Design of a helical minibinder against glycine cleavage system H protein from Hexacorallia

Target sequence: MACIVLRRAAGILPVTLRSAAGNIHKLQAQASRSYSLTRHLLGERKFTKEHEWVSVDNGIATVGVSNYAQEKLGDIVFVQMPEVGDHFDKDTEFGALESVKAASDLFLPLTGKISEINTSLEETPSLVNESPYDNGWIVKMEVENPSELDDLMDEKAYDDFLENIEN

Starting binder sequence: DRFERIVRDMFDYFREWMRKREREYELSEEQRRFFEIMDVVLQRIEKRALKRESRKDRRRSIKAFENFLRFFQRRFFKLLRR

Modelled complex:
């Protein structure tokens, strides 16, 4: 049980947490409900063999890790994220998840440029455990090559994949 | 190698920072556990950074280490305010 109390080392300069963190909390409640109502659309998520998922909307991909991945890692204590504007080729390392017991490198499922990082993970990395498909997303990116989605597994194929590696 | 020296100097700086805080404050069990966990994470980050060969990957590793330091220091001081 960790009671996280944060004190800014750079002095009293207020980091503007209100705009990002506050908005995310409001959207978290609304998005979670909306996401539940559209759960039938889960087949739209695509998965890598490295247990990342991606969902594309209007040329912007949201990327996270699967429920299987967060379960295997246990409690996440730090998320290494890239910077907005960073470009990555498909299947290259863009970040990492650090848990008490292990670390997992994160590989970008599609080629493109990072357009957003989930700043809530700076304060609350456990969102990756609690809500891997909703509030625990890691980055958003501009999709440079949409045909790369054809190489990824849909939900059924990913479920089959998971059964095979467990056997 | 110049990169290896930079990485080791950054890690040494942080270890010294931790030792100074442990001498400066009476840390609670919760704060000591936090230090232990973060030390394990730091060692993994350093080990991964030392394996990088490309200039691009090395630059990212230094940035990741800097971000982790800020994160850890921020959380430590938050714990002290309790």
């Amino acid at each position: 049980m960790a009671c996280i109390v944060l004190r800014r080392a750079a002095g009293i300069l207020p980091v503007t947490l209100r705009s990002a963190a506050g908005n995310i909390h409001k959207l978290q409640a609304q998005a979670s409900r909306s996401y539940s109502l559209t759960r039938h659309l889960l087949g739209e998520r695509k998965f890598t063999k490295e247990h990342e998922w991606v969902s594309v909307d209007n040329g912007i991909a949201t990327v996270g890790v699967s429920n299987y991945a967060q379960e295997k890692l246990g409690d996440i204590v730090f998320v290494q994220m890239p910077e907005v504007g960073d470009h990555f080729d498909k299947d290259t390392e863009f970040g990492a998840l650090e848990s008490v017991k292990a670390a997992s490198d994160l590989f970008l499922p599609l080629t493109g440029k990072i357009s957003e990082i989930n700043t809530s993970l700076e304060e609350t990395p456990s969102l990756v455990n609690e809500s891997p498909y909703d509030n625990g997303w890691i980055v958003k990116m501009e999709v440079e090559n949409p045909s790369e989605l054809d190489d990824l597994m849909d939900e059924k194929a990913y479920d089959d994949f998971l059964e095979n590696i467990e056997n | 190698d110049r990169f290896e020296r930079i990485v080791r100097d950054m890690f040494d700086y942080f270890r010294e920072w931790m030792r100074k805080r442990e001498r400066e404050y009476e840390l609670s069990e919760e704060q000591r556990r936090f230090f232990e966990i973060m030390d394990v994470v730091l060692q993994r980050i350093e080990k991964r950074a030392l394996k990088r060969e490309s200039r691009k990957d090395r630059r990212r590793s230094i940035k990741a280490f800097e971000n982790f330091l800020r994160f850890f220091q921020r959380r430590f001081f938050k714990l002290l305010r309790r």

The site on the target runs across several strands and their loops to a short helical stretch at L121 to P125. It combines nonpolar side chains (V77, F78, F88, F94, V100) with many acidic ones (E83, E93, E98, D105, E122, E123). The binder faces it with its second and third helices and the loop between them. All structures and all effects on binding described here are computed predictions, and none has been measured.

Round 1. The first substitution is V41A, in the binder's second helix, where the valine rests against target E98. The calculation strongly disfavors it, and the starting design stays. The variant has no reliable placement on the target. Alanine lacks only two methyl groups, so the size of the effect suggests that this helix needs a close fit to seat itself.

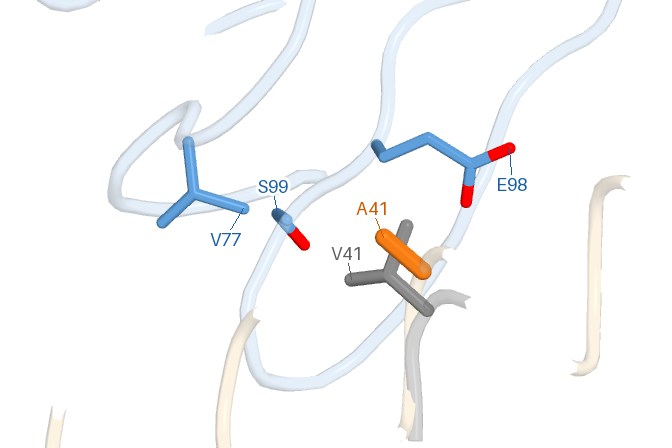
Binder substitution V41A near target V77, E98 and S99, with the old side chain in gray, the new one in orange and target residues in blue, as in all close-ups. The close-ups each come from a single predicted structure, whose polar contacts are dashed; only those that persist from model to model count as bonds in the text.

Round 2. D57L replaces an aspartate in the binder's third helix that has no persistent contact with the target. The variant ranks better and becomes the best design so far. The leucine makes no lasting contact either, but binder R48 gains a salt bridge to target E93, and binder F71 now packs against target V77. Removing a negative charge near an acidic surface may help, as may leucine's greater preference for helices.

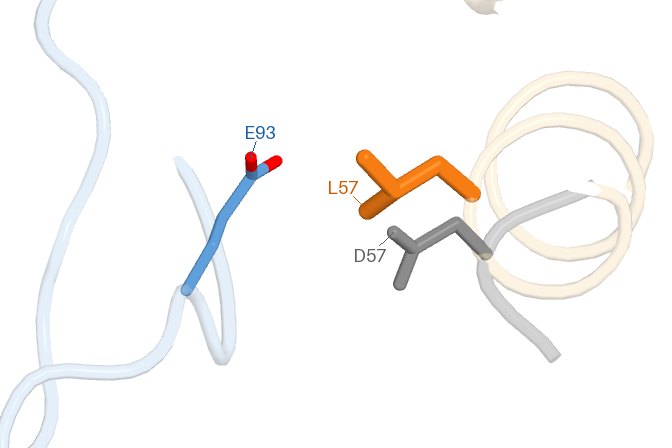
Binder substitution D57L, shown with target E93.

Round 3. R48Q/L57V/R60Q/K63N changes four binder positions. R48 forms salt bridges with target E93, E98 and D105, while L57 has no regular partner. R60 lies against target F88 and hydrogen bonds to the backbone of E93, and K63 pairs with target E83. The set is predicted to be severely damaging and is dropped. No dependable pose emerges. Losing three positive charges opposite an acidic site is a plausible cause, though the blame cannot be assigned to any single substitution.

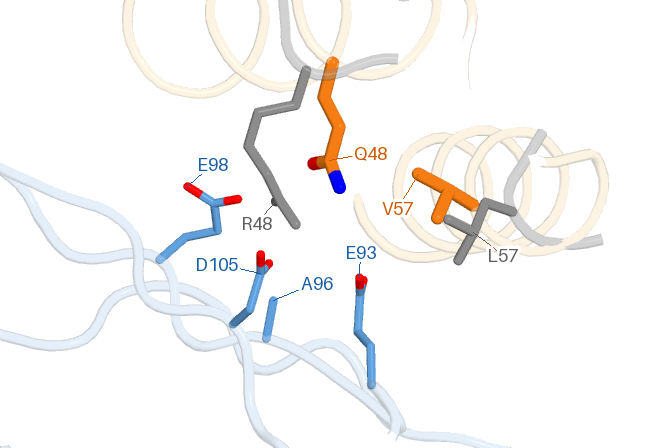
Binder substitutions R48Q and L57V, laid onto the earlier pose, with target E93, A96, E98 and D105.

Round 4. R52G removes the side chain of a binder loop residue that forms a salt bridge with target E93. The design ranks far worse, so R52 stays. Glycine holds no contact and the binder shifts, bringing its V41 against target F78 and its R44 into packing contact with target E98. These gains evidently do not make up for the lost charge pair, and glycine may also loosen the loop.

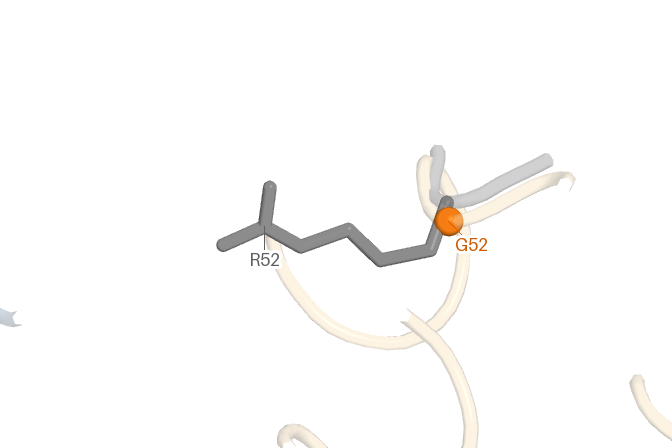
Binder substitution R52G, with the old binder laid onto the new pose and no target residue near enough to draw.

Round 5. I45M alters a residue of the binder's second helix that only grazes target E98. This is predicted to stabilize the complex, and it is carried forward. Methionine reaches lightly toward target F78 and Q80 as well as E98. The pose adjusts, and binder F71 leaves target V77. A longer, unbranched side chain may fill the space between the proteins more easily, although such faint contacts explain the gain only in part.

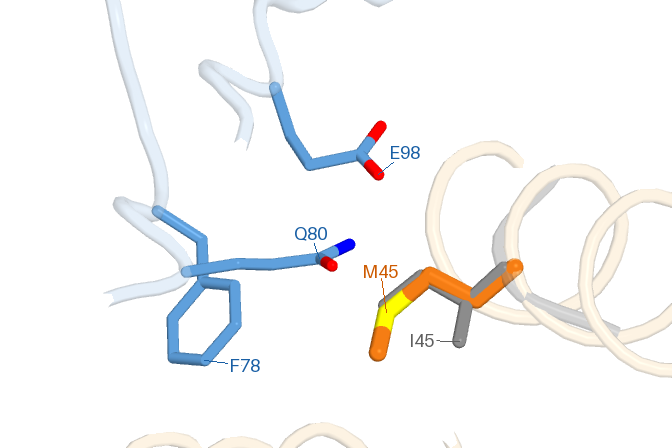
Binder substitution I45M, with the old binder laid onto the new pose, beside target F78, Q80 and E98.

Round 6. I37Q/R48Q places two glutamines in the binder's second helix. I37 sits against target V77 and V100, and R48 bridges to target E93, E98 and D105. The pair is heavily disfavored by the calculation and is not kept. Q37 retains V100 but loses V77, and Q48 is left with a hydrogen bond to D105. A polar amide is probably a poor substitute both for a hydrocarbon among valines and for a cation among carboxylates, but this round cannot separate the two costs.

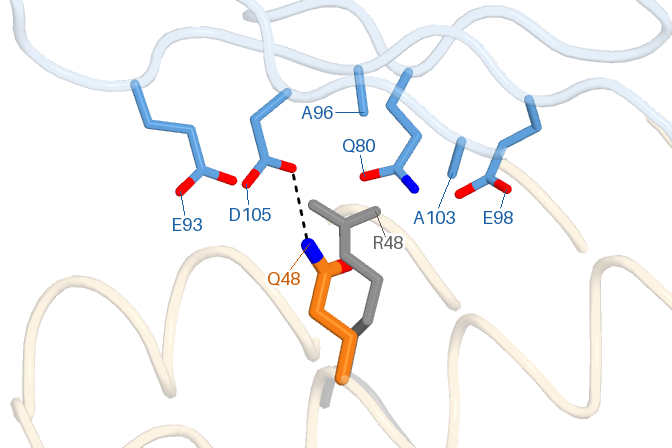
Binder substitution R48Q, with target Q80, E93, A96, E98, A103 and D105.

Round 7. F71I exchanges an aromatic ring in the binder's third helix, lying against target F78 and P125, for a smaller branched side chain. The change is predicted to be advantageous and joins the best design so far. I71 packs against target E122 in a shifted pose. Binder R74 gains a salt bridge to E122, and binder R75 gains a hydrogen bond to the backbone of target V77 while losing one to that of E123. Less bulk may let this end of the helix settle more comfortably.

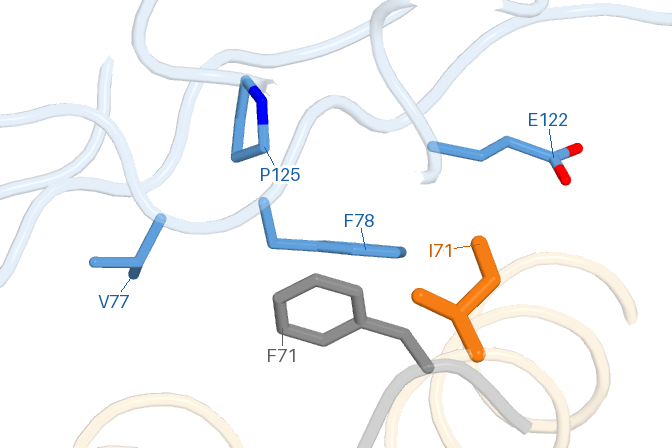
Binder substitution F71I, with target V77, F78, E122 and P125.

Round 8. R52K keeps the positive charge at the binder loop position that pairs with target E93. It ranks about the same and is not adopted. Lysine bridges to both E93 and D105 on the target. Binder M45 and R48 gain packing against target E98 and A103, respectively, and binder K56 bonds to the backbone of target H87, while binder I37 loses target V77. Taken with round 4, this suggests that the position needs a long cationic side chain and that either kind serves.

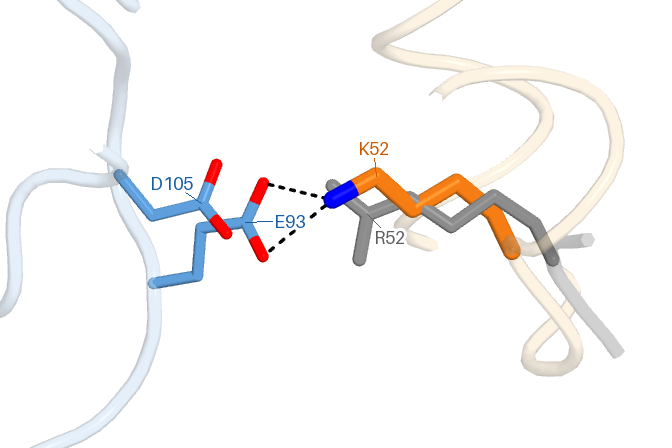
Binder substitution R52K, with target E93 and D105.

Round 9. E36R reverses the charge of a residue in the binder's second helix that makes no consistent target contact. The substitution is predicted to be tolerated, with no real gain, and E36 remains. The arginine finds no partner either. Extra positive charge seems to offer little where it cannot reach the target's acidic groups.

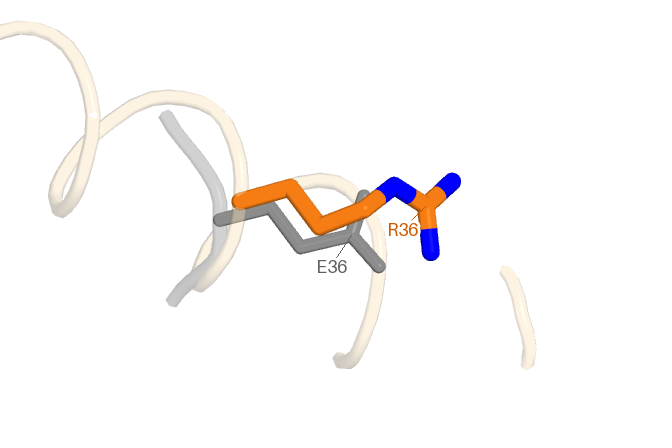
Binder substitution E36R, with no target residue close enough to be shown.

Round 10. R52K/R55P/R60M/R74S replaces four binder arginines. R52 pairs with target E93, and R55, early in the third helix, has no steady partner. R60 contacts target F88 and the backbone of E93, and R74 bridges to target E122 and E123. The calculation favors the combination, and all four are carried forward. M60 packs against both F88 and F94 of the target, while P55 and S74 make no lasting contact. The pose moves, and the contacts gained in round 8 return along with K52, though binder K63 stops packing on target E83. Because R52K alone was neutral, the gain probably involves the other substitutions. Methionine suits an aromatic patch and proline can suit the start of a helix, but neither is tested alone.

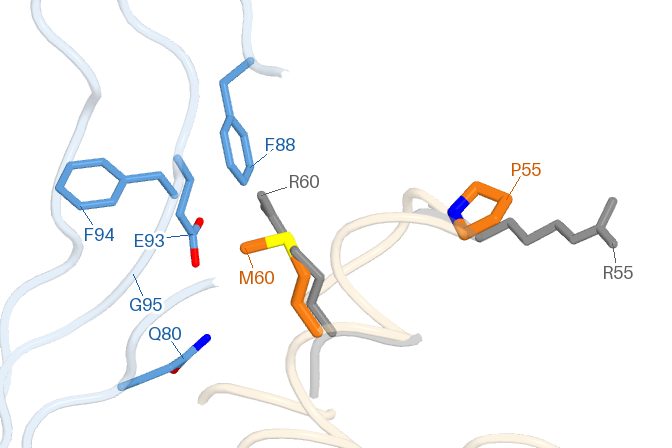
Binder substitutions R60M and R55P, with target Q80, F88, E93, F94 and G95.

Round 11. K56Q changes a residue of the binder's third helix that hydrogen bonds to the backbone of target H87 and leans on target F88. The ranking is essentially unchanged, and K56 stays. Glutamine preserves both interactions, so a fairly long side chain that donates a hydrogen bond appears to be enough here, charged or not.

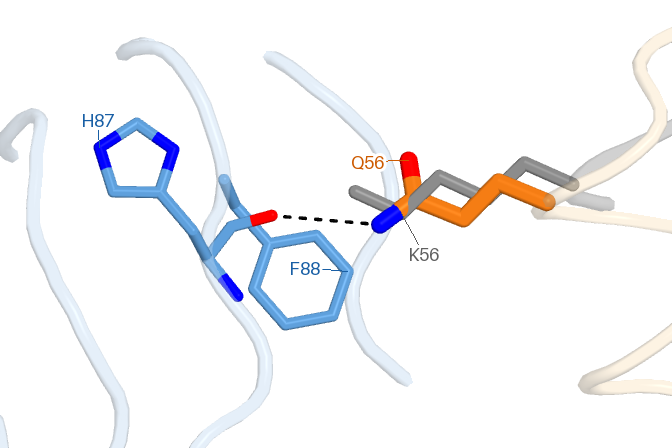
Binder substitution K56Q, with target H87 and F88.

Round 12. F14I/N67D combines a position in the binder's first helix, with no stable target contact, and one in its third helix that just brushes target F78. The pair ranks better and becomes the best design so far. I14 remains out of contact, and D67 still only brushes F78. The pose shifts, and binder K63 trades its salt bridge with target E83 for packing against that residue. The contacts do not explain the improvement, and neither substitution can be credited separately.

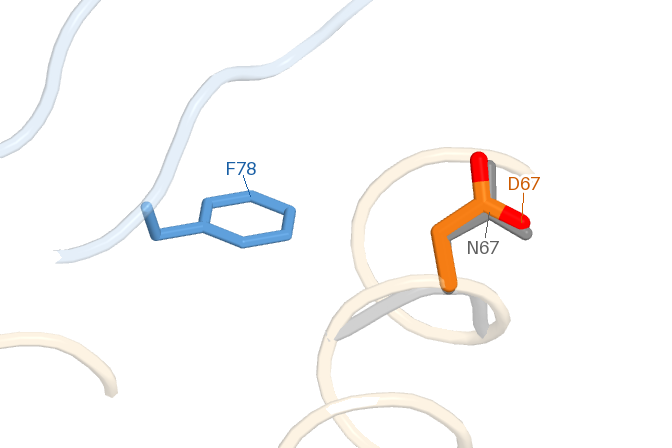
Binder substitution N67D, with target F78.

Round 13. K63R lengthens the side chain in the binder's third helix that rests against target E83. The calculation has no clear preference, so lysine is retained. Arginine keeps the packing and restores a salt bridge to E83. As in round 12, that charge pair seems to count for little, perhaps because it competes with water at the edge of the site.

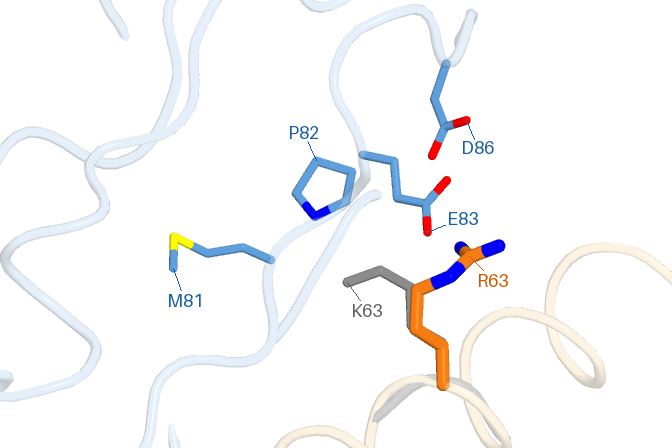
Binder substitution K63R, with target M81, P82, E83 and D86.

Round 14. R44A truncates an arginine in the binder's second helix. On the target, it forms a salt bridge with E98, hydrogen bonds to the backbone of S99 and A102, and packs against A102 and A103. The substitution is predicted to destabilize the complex and is set aside. Alanine makes only marginal contact with E98. Binder V40 picks up target V100, but binder F72 loses target F78. The likely cost is the guanidinium group, which can satisfy a carboxylate and backbone carbonyls at once.

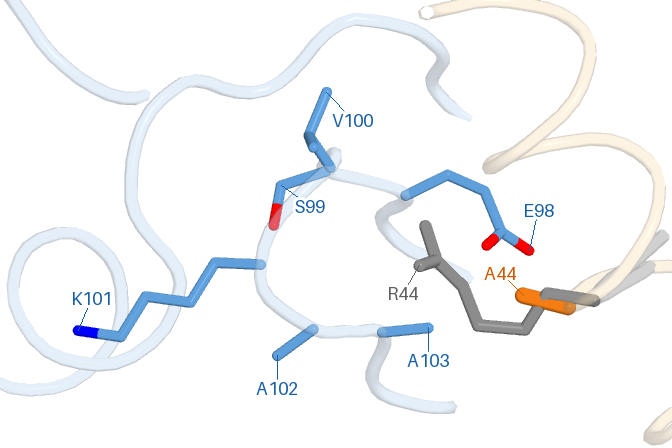
Binder substitution R44A, with target E98, S99, V100, K101, A102 and A103.

Round 15. R44V/R75L makes two binder arginines nonpolar. R44 holds target E98 and the loop after it, and R75 hydrogen bonds to the backbone of target V77 and E122 while lying against P125. The variant ranks far worse and is discarded. The prediction no longer settles on a trustworthy pose. Neither new side chain can replace the hydrogen bonds. The drop exceeds that of R44A, which could reflect the loss of R75, a poor fit of branched valine, or both.

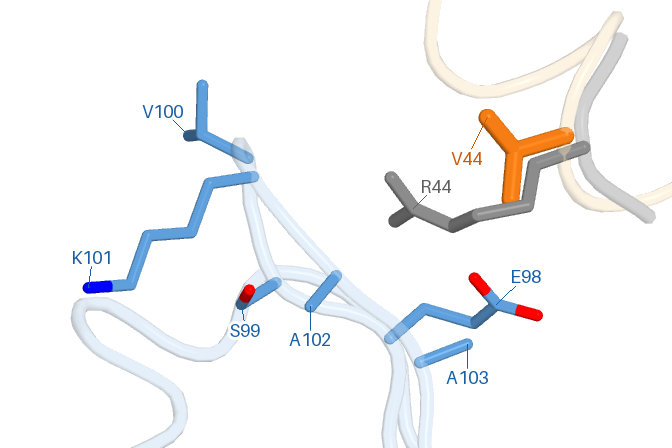
Binder substitution R44V, laid onto the earlier pose, with target E98, S99, V100, K101, A102 and A103.

The best design overall is the one from round 12, carrying F14I/I45M/R52K/R55P/D57L/R60M/N67D/F71I/R74S. It ranks far better than the starting design, and its interface is predicted with confidence.

Final binder sequence: DRFERIVRDMFDYIREWMRKREREYELSEEQRRFFEIMDVVLQRMEKRALKKESPKLRRMSIKAFEDFLRIFQSRFFKLLRR

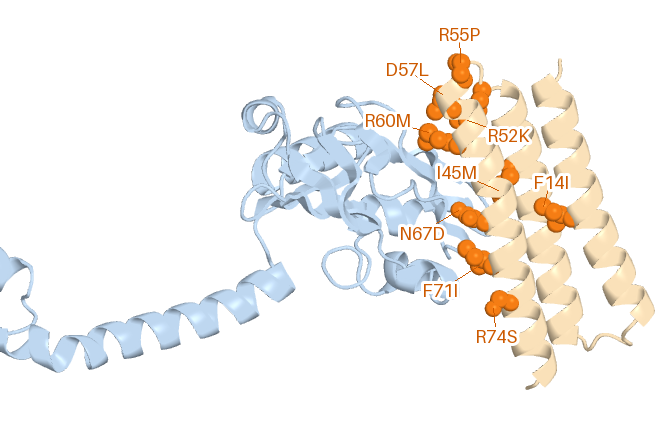
The whole final complex, with the target in pale blue, the binder in pale orange and side chains that differ from the start as orange spheres.

Against this target, the predictions favor long, positively charged side chains directed at its acidic cluster of E93, E98 and D105. Binder R44 serves E98 and the adjacent loop backbone, R48 reaches E98 and D105, and position 52 takes lysine or arginine. Binder R75 ties into the target backbone at V77 and E122. The evidence for R44 and position 52 is direct, whereas R48 and R75 were changed only in combinations.

Around these charges, the predictions favor well-fitted nonpolar side chains. Binder V41 sits against target E98, and methionine at 45 and isoleucine at 71 are each preferred to the original residue near target F78, which binder F68 and F72 also cover. In the final model, binder I37 meets target V77 and V100, M60 meets F88 and F94, and L57, favored over aspartate, comes to rest on E93. Binder positions 36, 56 and 63 accept the alternatives tried. The calculations argue against shrinking V41 or stripping the cations that face the acidic cluster, and they show no benefit from adding charge where it has no partner.